# Designing a minibinder against bacterial 8-oxo-dGTP diphosphatase

A phenylalanine on a strand, with proline-containing loops nearby, marks the binding site on our target, a bacterial 8-oxo-dGTP diphosphatase. None of these binders has been made or assayed, so every structure and binding effect is a prediction.

Target sequence: MTDEQTKPVVKVVAGILCRDQKVLLARRPAGDPLAGFWEFPGGKVEPGETPQRALERELDEEFGVKVRAGDFLASRLHSYPDRTIELVVYWATIEGEIAELNAHDDVAWVSPTDLEHYPLAPADEFLKEILLVRSWGSDAIAATQEEASC

Starting binder, 67 residues: EEEEEEGDDDDDRAIEYLIYMLEDAAEQGTLSPAKREAFREKVEEYEDKVDSEIIAEYRKLLDEVSQ

Co-folded model of the target and the binder:
Amino acid sequence: MTDEQTKPVVKVVAGILCRDQKVLLARRPAGDPLAGFWEFPGGKVEPGETPQRALERELDEEFGVKVRAGDFLASRLHSYPDRTIELVVYWATIEGEIAELNAHDDVAWVSPTDLEHYPLAPADEFLKEILLVRSWGSDAIAATQEEASC
Amino acid sequence: EEEEEEGDDDDDRAIEYLIYMLEDAAEQGTLSPAKREAFREKVEEYEDKVDSEIIAEYRKLLDEVSQ
Repeated sequence: MTDEQTKPVVKVVAGILCRDQKVLLARRPAGDPLAGFWEFPGGKVEPGETPQRALERELDEEFGVKVRAGDFLASRLHSYPDRTIELVVYWATIEGEIAELNAHDDVAWVSPTDLEHYPLAPADEFLKEILLVRSWGSDAIAATQEEASC
Repeated sequence: EEEEEEGDDDDDRAIEYLIYMLEDAAEQGTLSPAKREAFREKVEEYEDKVDSEIIAEYRKLLDEVSQ
């Protein structure tokens, strides 16, 4: 019953924080197999918590900043050797400036075309293409939706 | 029960993760120059923390997929 088919599934939320046509990446700190790799920030969704609330809570804890979760963007399952991540991704807006780095050792605001220069964690890689496409071809749709100033 | 079964198990699991990540990046075509450098830095980080055979396997894989 504890075969590979029964790996635990962990629900994780990530936020695409847009500002001035860039998105926020954060670098994993030392002491972690993913140290030195970058990710879209977020964290585990706790029982009884919506992904949006988890995102807002996690970013306050990690960066000391108020964030407002927006629309759902995408989700993917990603299977690591010891667990499966259900990554759910939301657009979000930051209210203010990043004040702290409590869970990461660096942050960067990165244009979608520059994402290829950052070594992303495996679970996050699919977002490069999605963000590139949305930045490239959606002028009319983006203008209608307002938050497409990314 | 996953904590420290034999002291260095966390480092061995970290290398297992890195091998998986390297294979995944090569398979998905996401092994950019930046990612290769990040994987290369892991050799130095772990070479004194894990069995020499384990780090040698990792180094060999990195060389093979970086060509």

At the start, the binder's first helix lies against target Pro33, Tyr80 and Pro81, and its second against target Phe37 and Pro119. Each variant edits the parent, the best binder so far, and is compared with it.

## Threonine in place of Ala14, isoleucine in place of Phe39

Binder Ala14, in the first helix, grazes target Pro33, while binder Phe39, in the second, rests on target Phe37. What happens when both become branched residues?

The variant is predicted to bind much more weakly, and the parent stays. No reliable bound arrangement emerges. Losing an aromatic pairing may matter, but the edits cannot be separated.

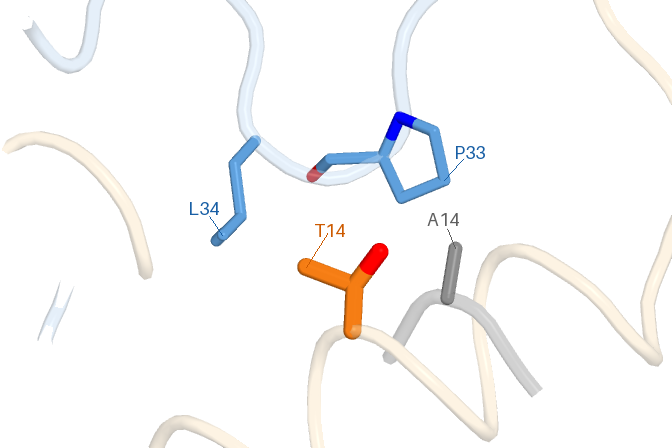
Threonine in place of Ala14 near target Pro33 and Leu34, with the old side chain gray, the new one orange and target residues blue. Throughout, dashed lines are the polar contacts of just the one model drawn; only those that persist from model to model count as bonds in the text.

## Histidine in place of Leu18

Binder Leu18, in the first helix, only brushes target Pro33. How does a polar ring fare here?

The predicted effect is negative, so leucine stays. The binder's placement becomes uncertain, leaving no contacts to explain the result. Leucine may help hold the binder's helices together.

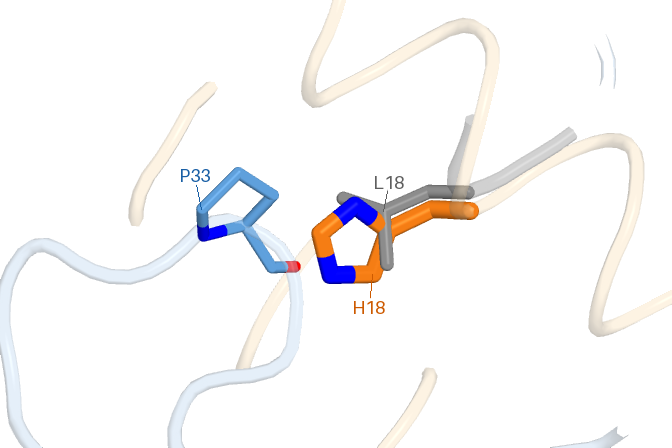
Histidine in place of Leu18, beside target Pro33.

## Lysine in place of Glu6, tyrosine in place of Ala25

Neither Glu6, in the binder's opening loop, nor Ala25, in its first helix, steadily touches the target. What do a reversed charge and an added ring do?

Predicted binding is much weaker, and neither edit is kept. The complex cannot be modelled with confidence, and either edit could be responsible.

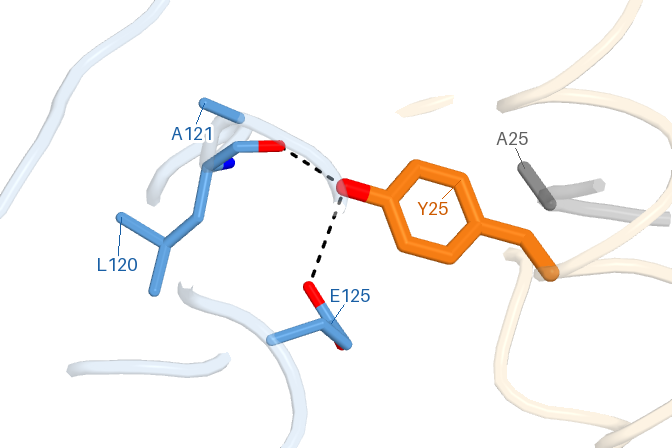
Tyrosine in place of Ala25, with target Leu120, Ala121 and Glu125.

## Leucine in place of Ile15, tyrosine in place of Ala25

Ile15, also in the binder's first helix, likewise has no lasting target contact. What if an edit there accompanies the tyrosine?

This variant is also predicted to bind much more weakly and is dropped. It has no dependable placement, and suspicion falls on the shared tyrosine.

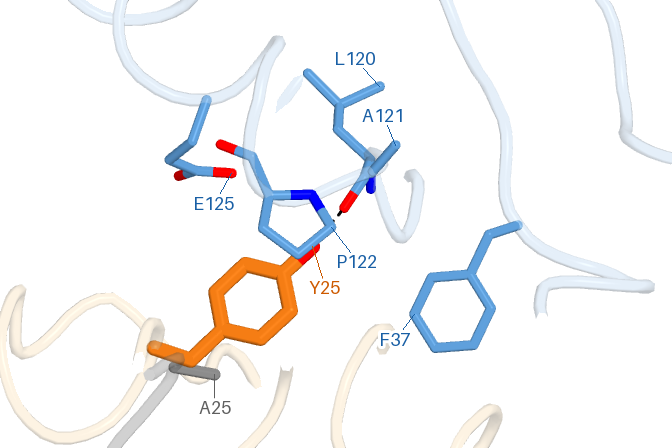
Tyrosine in place of Ala25, with target Phe37, Pro122 and Glu125.

## Proline in place of Ala34, methionine in place of Lys35, valine in place of Ala38

In the binder's second helix, Ala34 touches target His117, while Lys35 and Ala38 lie against target Phe37 and Pro119. The lysine also forms a salt bridge with target Glu125 and a hydrogen bond to the backbone of target Leu120. How does a more hydrophobic face compare?

The predicted effect is positive, and this variant becomes the parent. The proline spans target His117, Tyr118 and Pro119. The methionine trades the polar bonds for packing against target Phe37, Pro119, Pro122 and Glu125, and the valine adds target Gly36. Broader nonpolar coverage probably helps, though no single edit can take the credit.

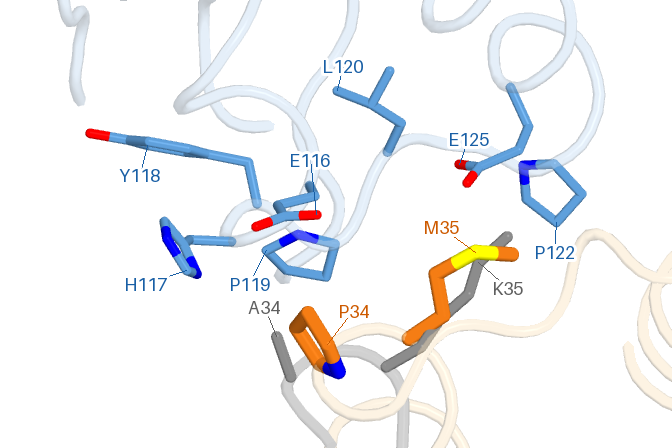
Methionine in place of Lys35 and proline in place of Ala34, with target His117, Tyr118, Pro119 and Glu125.

## Tyrosine in place of Ala25, alone

Binder Ala25 still makes no steady target contact. What does tyrosine do by itself in the new parent?

The predicted effect is strongly negative, so alanine remains. No trustworthy complex emerges, but this edit alone suffices for the loss, perhaps because the ring lacks room.

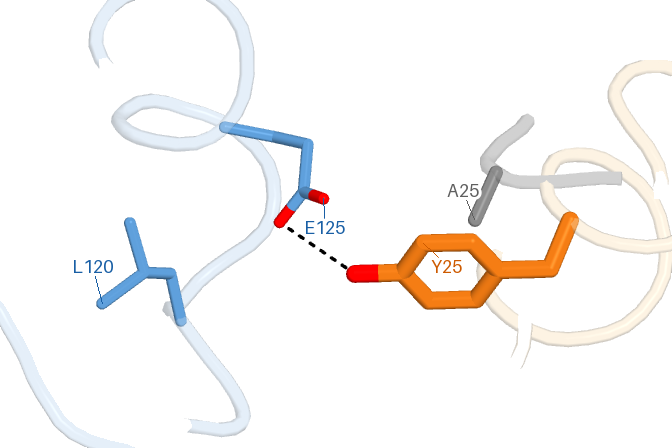
Tyrosine in place of Ala25, near target Leu120 and Glu125.

## Asparagine in place of Ala14, phenylalanine in place of Tyr17

In the parent's first helix, Ala14 rests on target Pro33, and Tyr17 on target Leu34 and Tyr80. What comes of adding an amide and removing a hydroxyl?

The variant is predicted to bind more tightly, and both edits carry forward. Asparagine keeps the contact with target Pro33, while phenylalanine reaches target Pro33, Leu34, Tyr80 and Pro81. Binder Tyr20 gains a hydrogen bond to target Ser79. A ring without a hydroxyl may settle better among these largely nonpolar residues, although asparagine could also contribute.

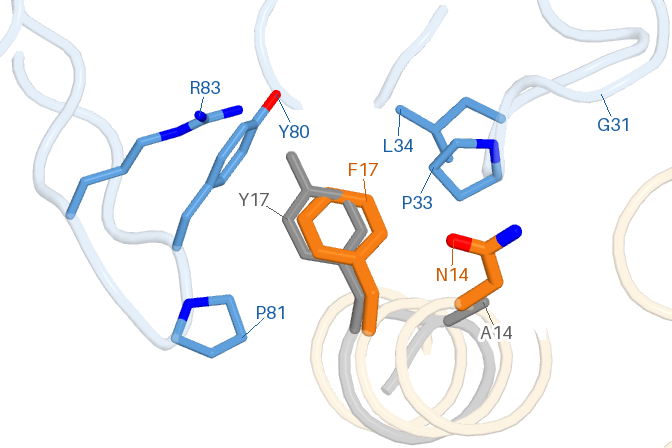
Phenylalanine in place of Tyr17 and asparagine in place of Ala14, with target Pro33, Leu34, Tyr80 and Pro81.

## Tyrosine in place of Phe17, serine in place of Met35

Binder Phe17 sits among target Pro33, Leu34, Tyr80 and Pro81, and binder Met35 against target Phe37, Pro122 and Glu125. What does a hydroxyl at each position bring?

Binding is predicted to weaken, and the parent stands. Tyrosine retains only target Tyr80. Serine hydrogen-bonds to target Glu125 and the Leu120 backbone but loses methionine's packing, suggesting that these bonds do not repay the lost nonpolar contact.

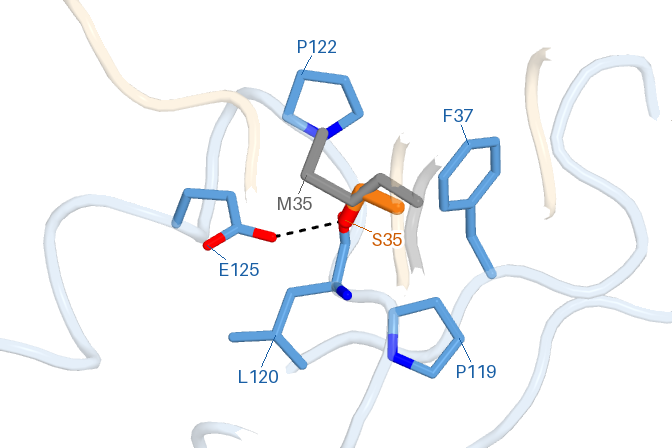
Serine in place of Met35, with target Phe37, Leu120 and Glu125.

## Alanine in place of both Glu4 and Lys42

Glu4, in the binder's opening loop, has no steady target partner. Lys42, in its second helix, hydrogen-bonds to the backbone of target Pro33 and Ala35. What follows from trimming both?

The variant is predicted to bind much more weakly and is set aside. Neither alanine engages the target, so the lysine's lost hydrogen bonds are the likelier cause.

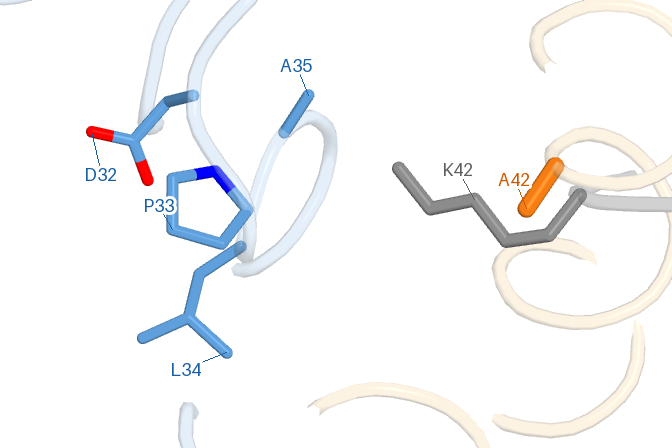
Alanine in place of Lys42, with target Asp32 through Ala35.

## Isoleucine in place of Thr30

Thr30, in the loop between the binder's helices, leans on target Glu125. How does a larger, nonpolar side chain fare?

Tighter binding is predicted, making this the new parent. Isoleucine keeps target Glu125 and adds target Pro122, although binder Met35 loses touch with target Pro119. Covering the proline ring with hydrocarbon plausibly explains the gain.

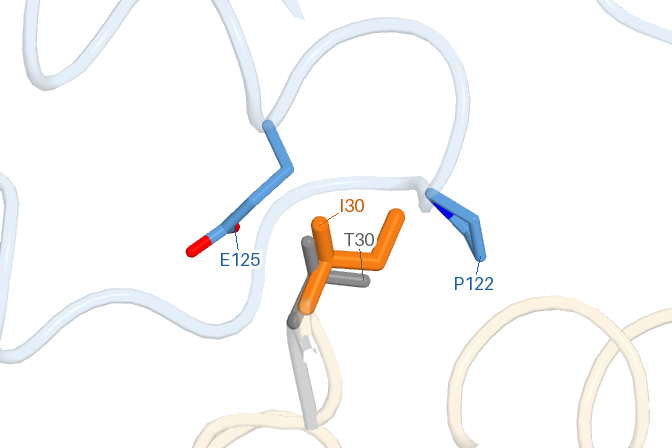
Isoleucine in place of Thr30, with target Pro122 and Glu125.

## Isoleucine in place of Glu3, tryptophan in place of Phe39, arginine in place of Lys42

In the binder, loop residue Glu3 has no steady target contact, Phe39 meets target Phe37, and Lys42 bonds to the backbone of target Pro33 and Ala35. What happens when all three change?

The predicted effect is strongly negative, and the parent is retained. Tryptophan adds target Pro122, and isoleucine stays free. Arginine lies against target Leu34 and Ala35, keeping only the Ala35 bond. The binder shifts, and its Phe17 loses target Pro33 and Leu34, so the extra bulk may be displacing the first helix.

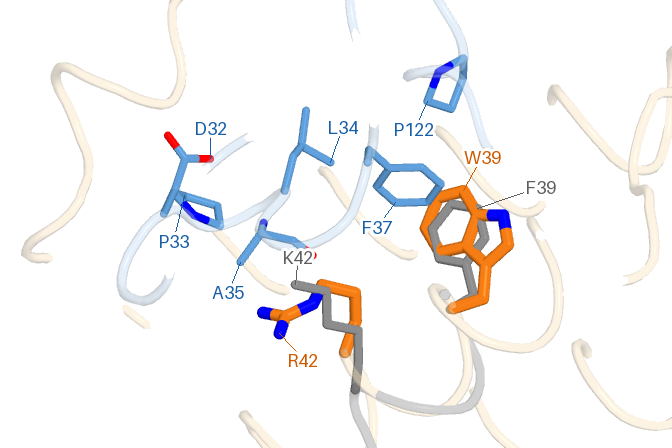
Arginine in place of Lys42 and tryptophan in place of Phe39, with target Leu34, Ala35, Phe37 and Pro122.

## Tyrosine in place of Ala25, with Ile30 present

Binder Ala25 remains without a steady target contact. How does the current parent respond to tyrosine?

It is predicted to bind much more weakly, so the edit is dropped. Tyrosine touches target Pro122 and hydrogen-bonds to the backbone of target Leu120. However, the binder moves: its Tyr20 and Met21 leave target Tyr80, and the bond to target Ser79 disappears. The ring seems to gain its contacts at the expense of existing ones.

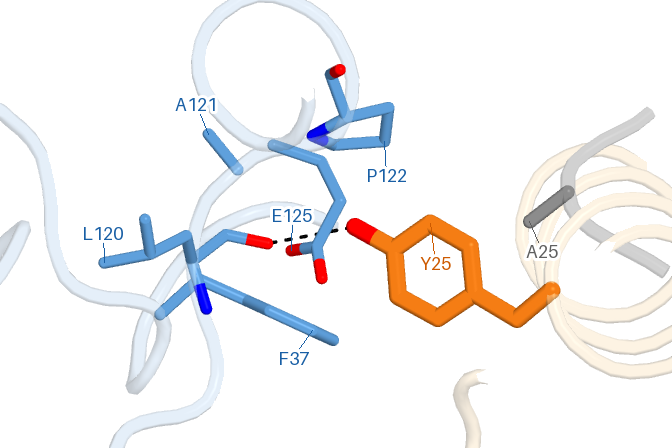
Tyrosine in place of Ala25, with target Phe37, Leu120 and Pro122.

## Phenylalanine in place of Val38

Binder Val38 sits against target Gly36, Phe37 and Pro119. What does an aromatic ring do here?

Much weaker binding is predicted, and valine stays. The ring gains target Ala35 but leaves Pro119, while the binder loses its hydrogen bonds to target Pro33 and Ser79. Phenylalanine is probably too large for this spot.

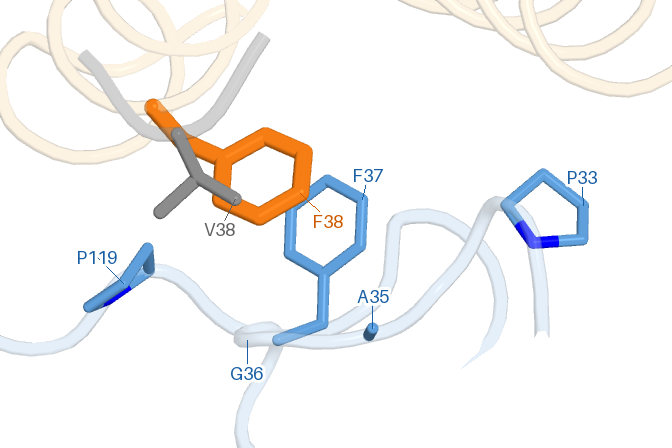
Phenylalanine in place of Val38, with target Ala35, Gly36, Phe37 and Pro119.

## Valine in place of Met21, tyrosine in place of Met35

Met21, in the binder's first helix, bridges target Tyr80 and Pro122. Binder Met35 touches target Phe37, Pro122 and Glu125. How do less flexible replacements compare?

The predicted effect is strongly negative, so both methionines remain. Valine reaches only target Pro122. Tyrosine gains target Pro119 and a bond to the Leu120 backbone, but both it and binder Ile30 lose target Pro122. Flexible chains may follow this surface better.

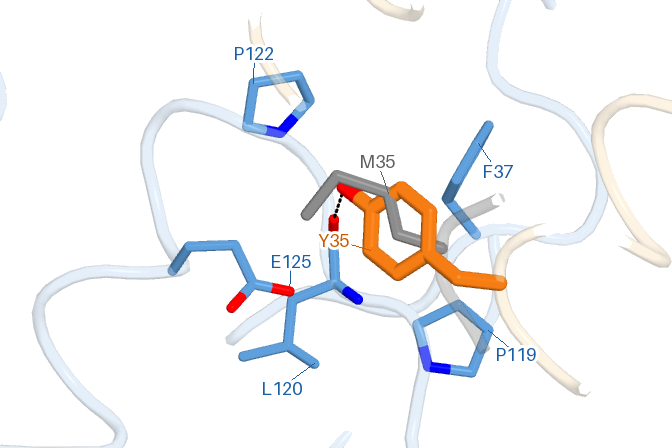
Tyrosine in place of Met35, with target Phe37, Leu120 and Pro122.

## Tryptophan in place of Glu3, phenylalanine in place of Lys42

Binder Glu3 has no regular target partner, whereas binder Lys42 bonds to the backbone of target Pro33 and Ala35. What if both become aromatic?

The variant is predicted to bind much more weakly and is discarded. Tryptophan finds no steady contact. Phenylalanine rests on target Leu34 and Ala35 but cannot donate hydrogen bonds, a likely reason for the loss. Binder Phe17 also slips off target Pro33 and Pro81.

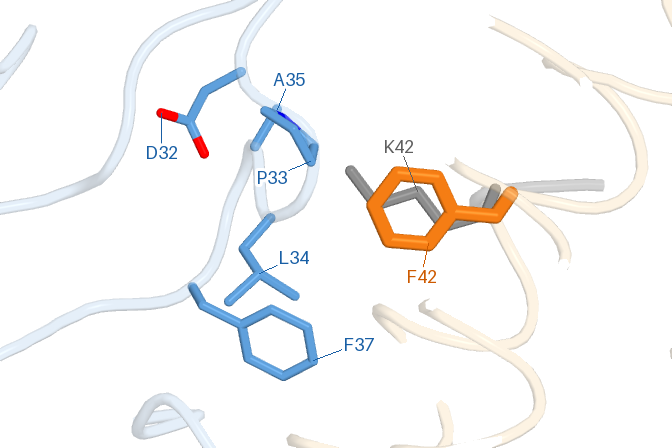
Phenylalanine in place of Lys42, with target Pro33, Leu34 and Ala35.

## Serine in place of Glu4, valine in place of Met21, threonine in place of Ile30

In the binder, Glu4 lacks a steady target contact, Met21 touches target Tyr80 and Pro122, and Ile30 touches target Pro122 and Glu125. What do three smaller side chains yield?

The predicted effect is negative, leaving the parent unchanged. Serine stays free and valine keeps both partners, but threonine loses target Pro122, as does binder Met35. Undoing the earlier isoleucine edit may account for the decline.

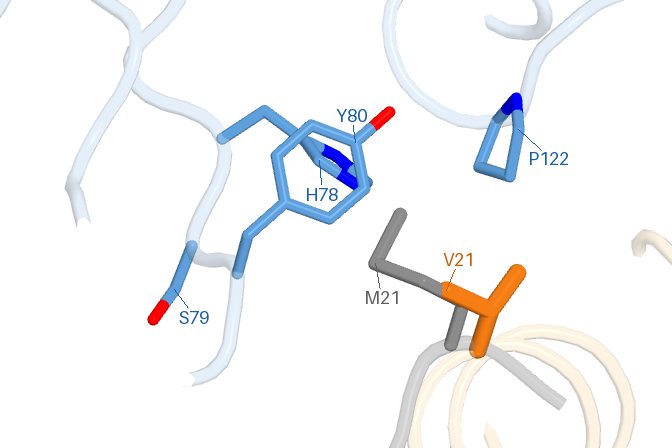
Valine in place of Met21, with target Tyr80 and Pro122.

## Tyrosine in place of Phe17, leucine in place of Pro34

Binder Phe17 contacts target Pro33, Leu34, Tyr80 and Pro81, and binder Pro34 covers target His117 through Pro119. How does this pair of edits fare?

The variant is predicted to bind more weakly and is not kept. Leucine preserves proline's partners, whereas tyrosine holds only target Pro33. This again points to the hydroxyl, though that edit is never made alone.

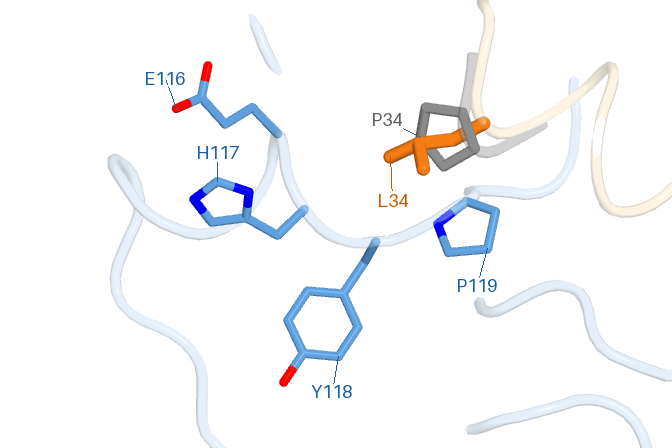
Leucine in place of Pro34, with target His117, Tyr118 and Pro119.

## The final design and what the target wants

The best design carries Asn14, Phe17, Ile30, Pro34, Met35 and Val38, and is predicted to bind much more tightly than the starting binder, with a confidently modelled interface.

Final sequence: EEEEEEGDDDDDRNIEFLIYMLEDAAEQGILSPPMREVFREKVEEYEDKVDSEIIAEYRKLLDEVSQ

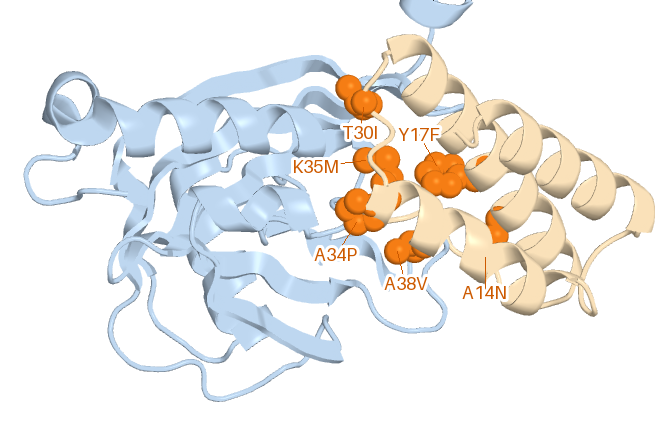
The final complex, with the target pale blue, the binder pale orange and side chains that differ from the start as orange spheres.

The predictions favor closely fitting nonpolar side chains. On the binder's first helix, that means phenylalanine at 17 between target Pro33 and Tyr80, and methionine at 21 reaching target Tyr80 and Pro122. Around target Phe37, Pro119 and Pro122, it means binder Ile30, Pro34, Met35, Val38 and Phe39. Only the isoleucine's benefit is shown by a single edit.

Polar contacts complete the favored interface: binder Lys42 bonds to the backbone of target Pro33 and Ala35, while binder Tyr20 and Gln28, neither ever edited, bond to target Ser79 and Arg76 respectively.

The predictions argue against tyrosine at binder position 25, phenylalanine at 38 and histidine at 18. Less directly, they disfavor a hydroxyl on the ring at 17 and replacing Met35, Phe39 or Lys42. They favor added contact that leaves the rest of the interface largely in place.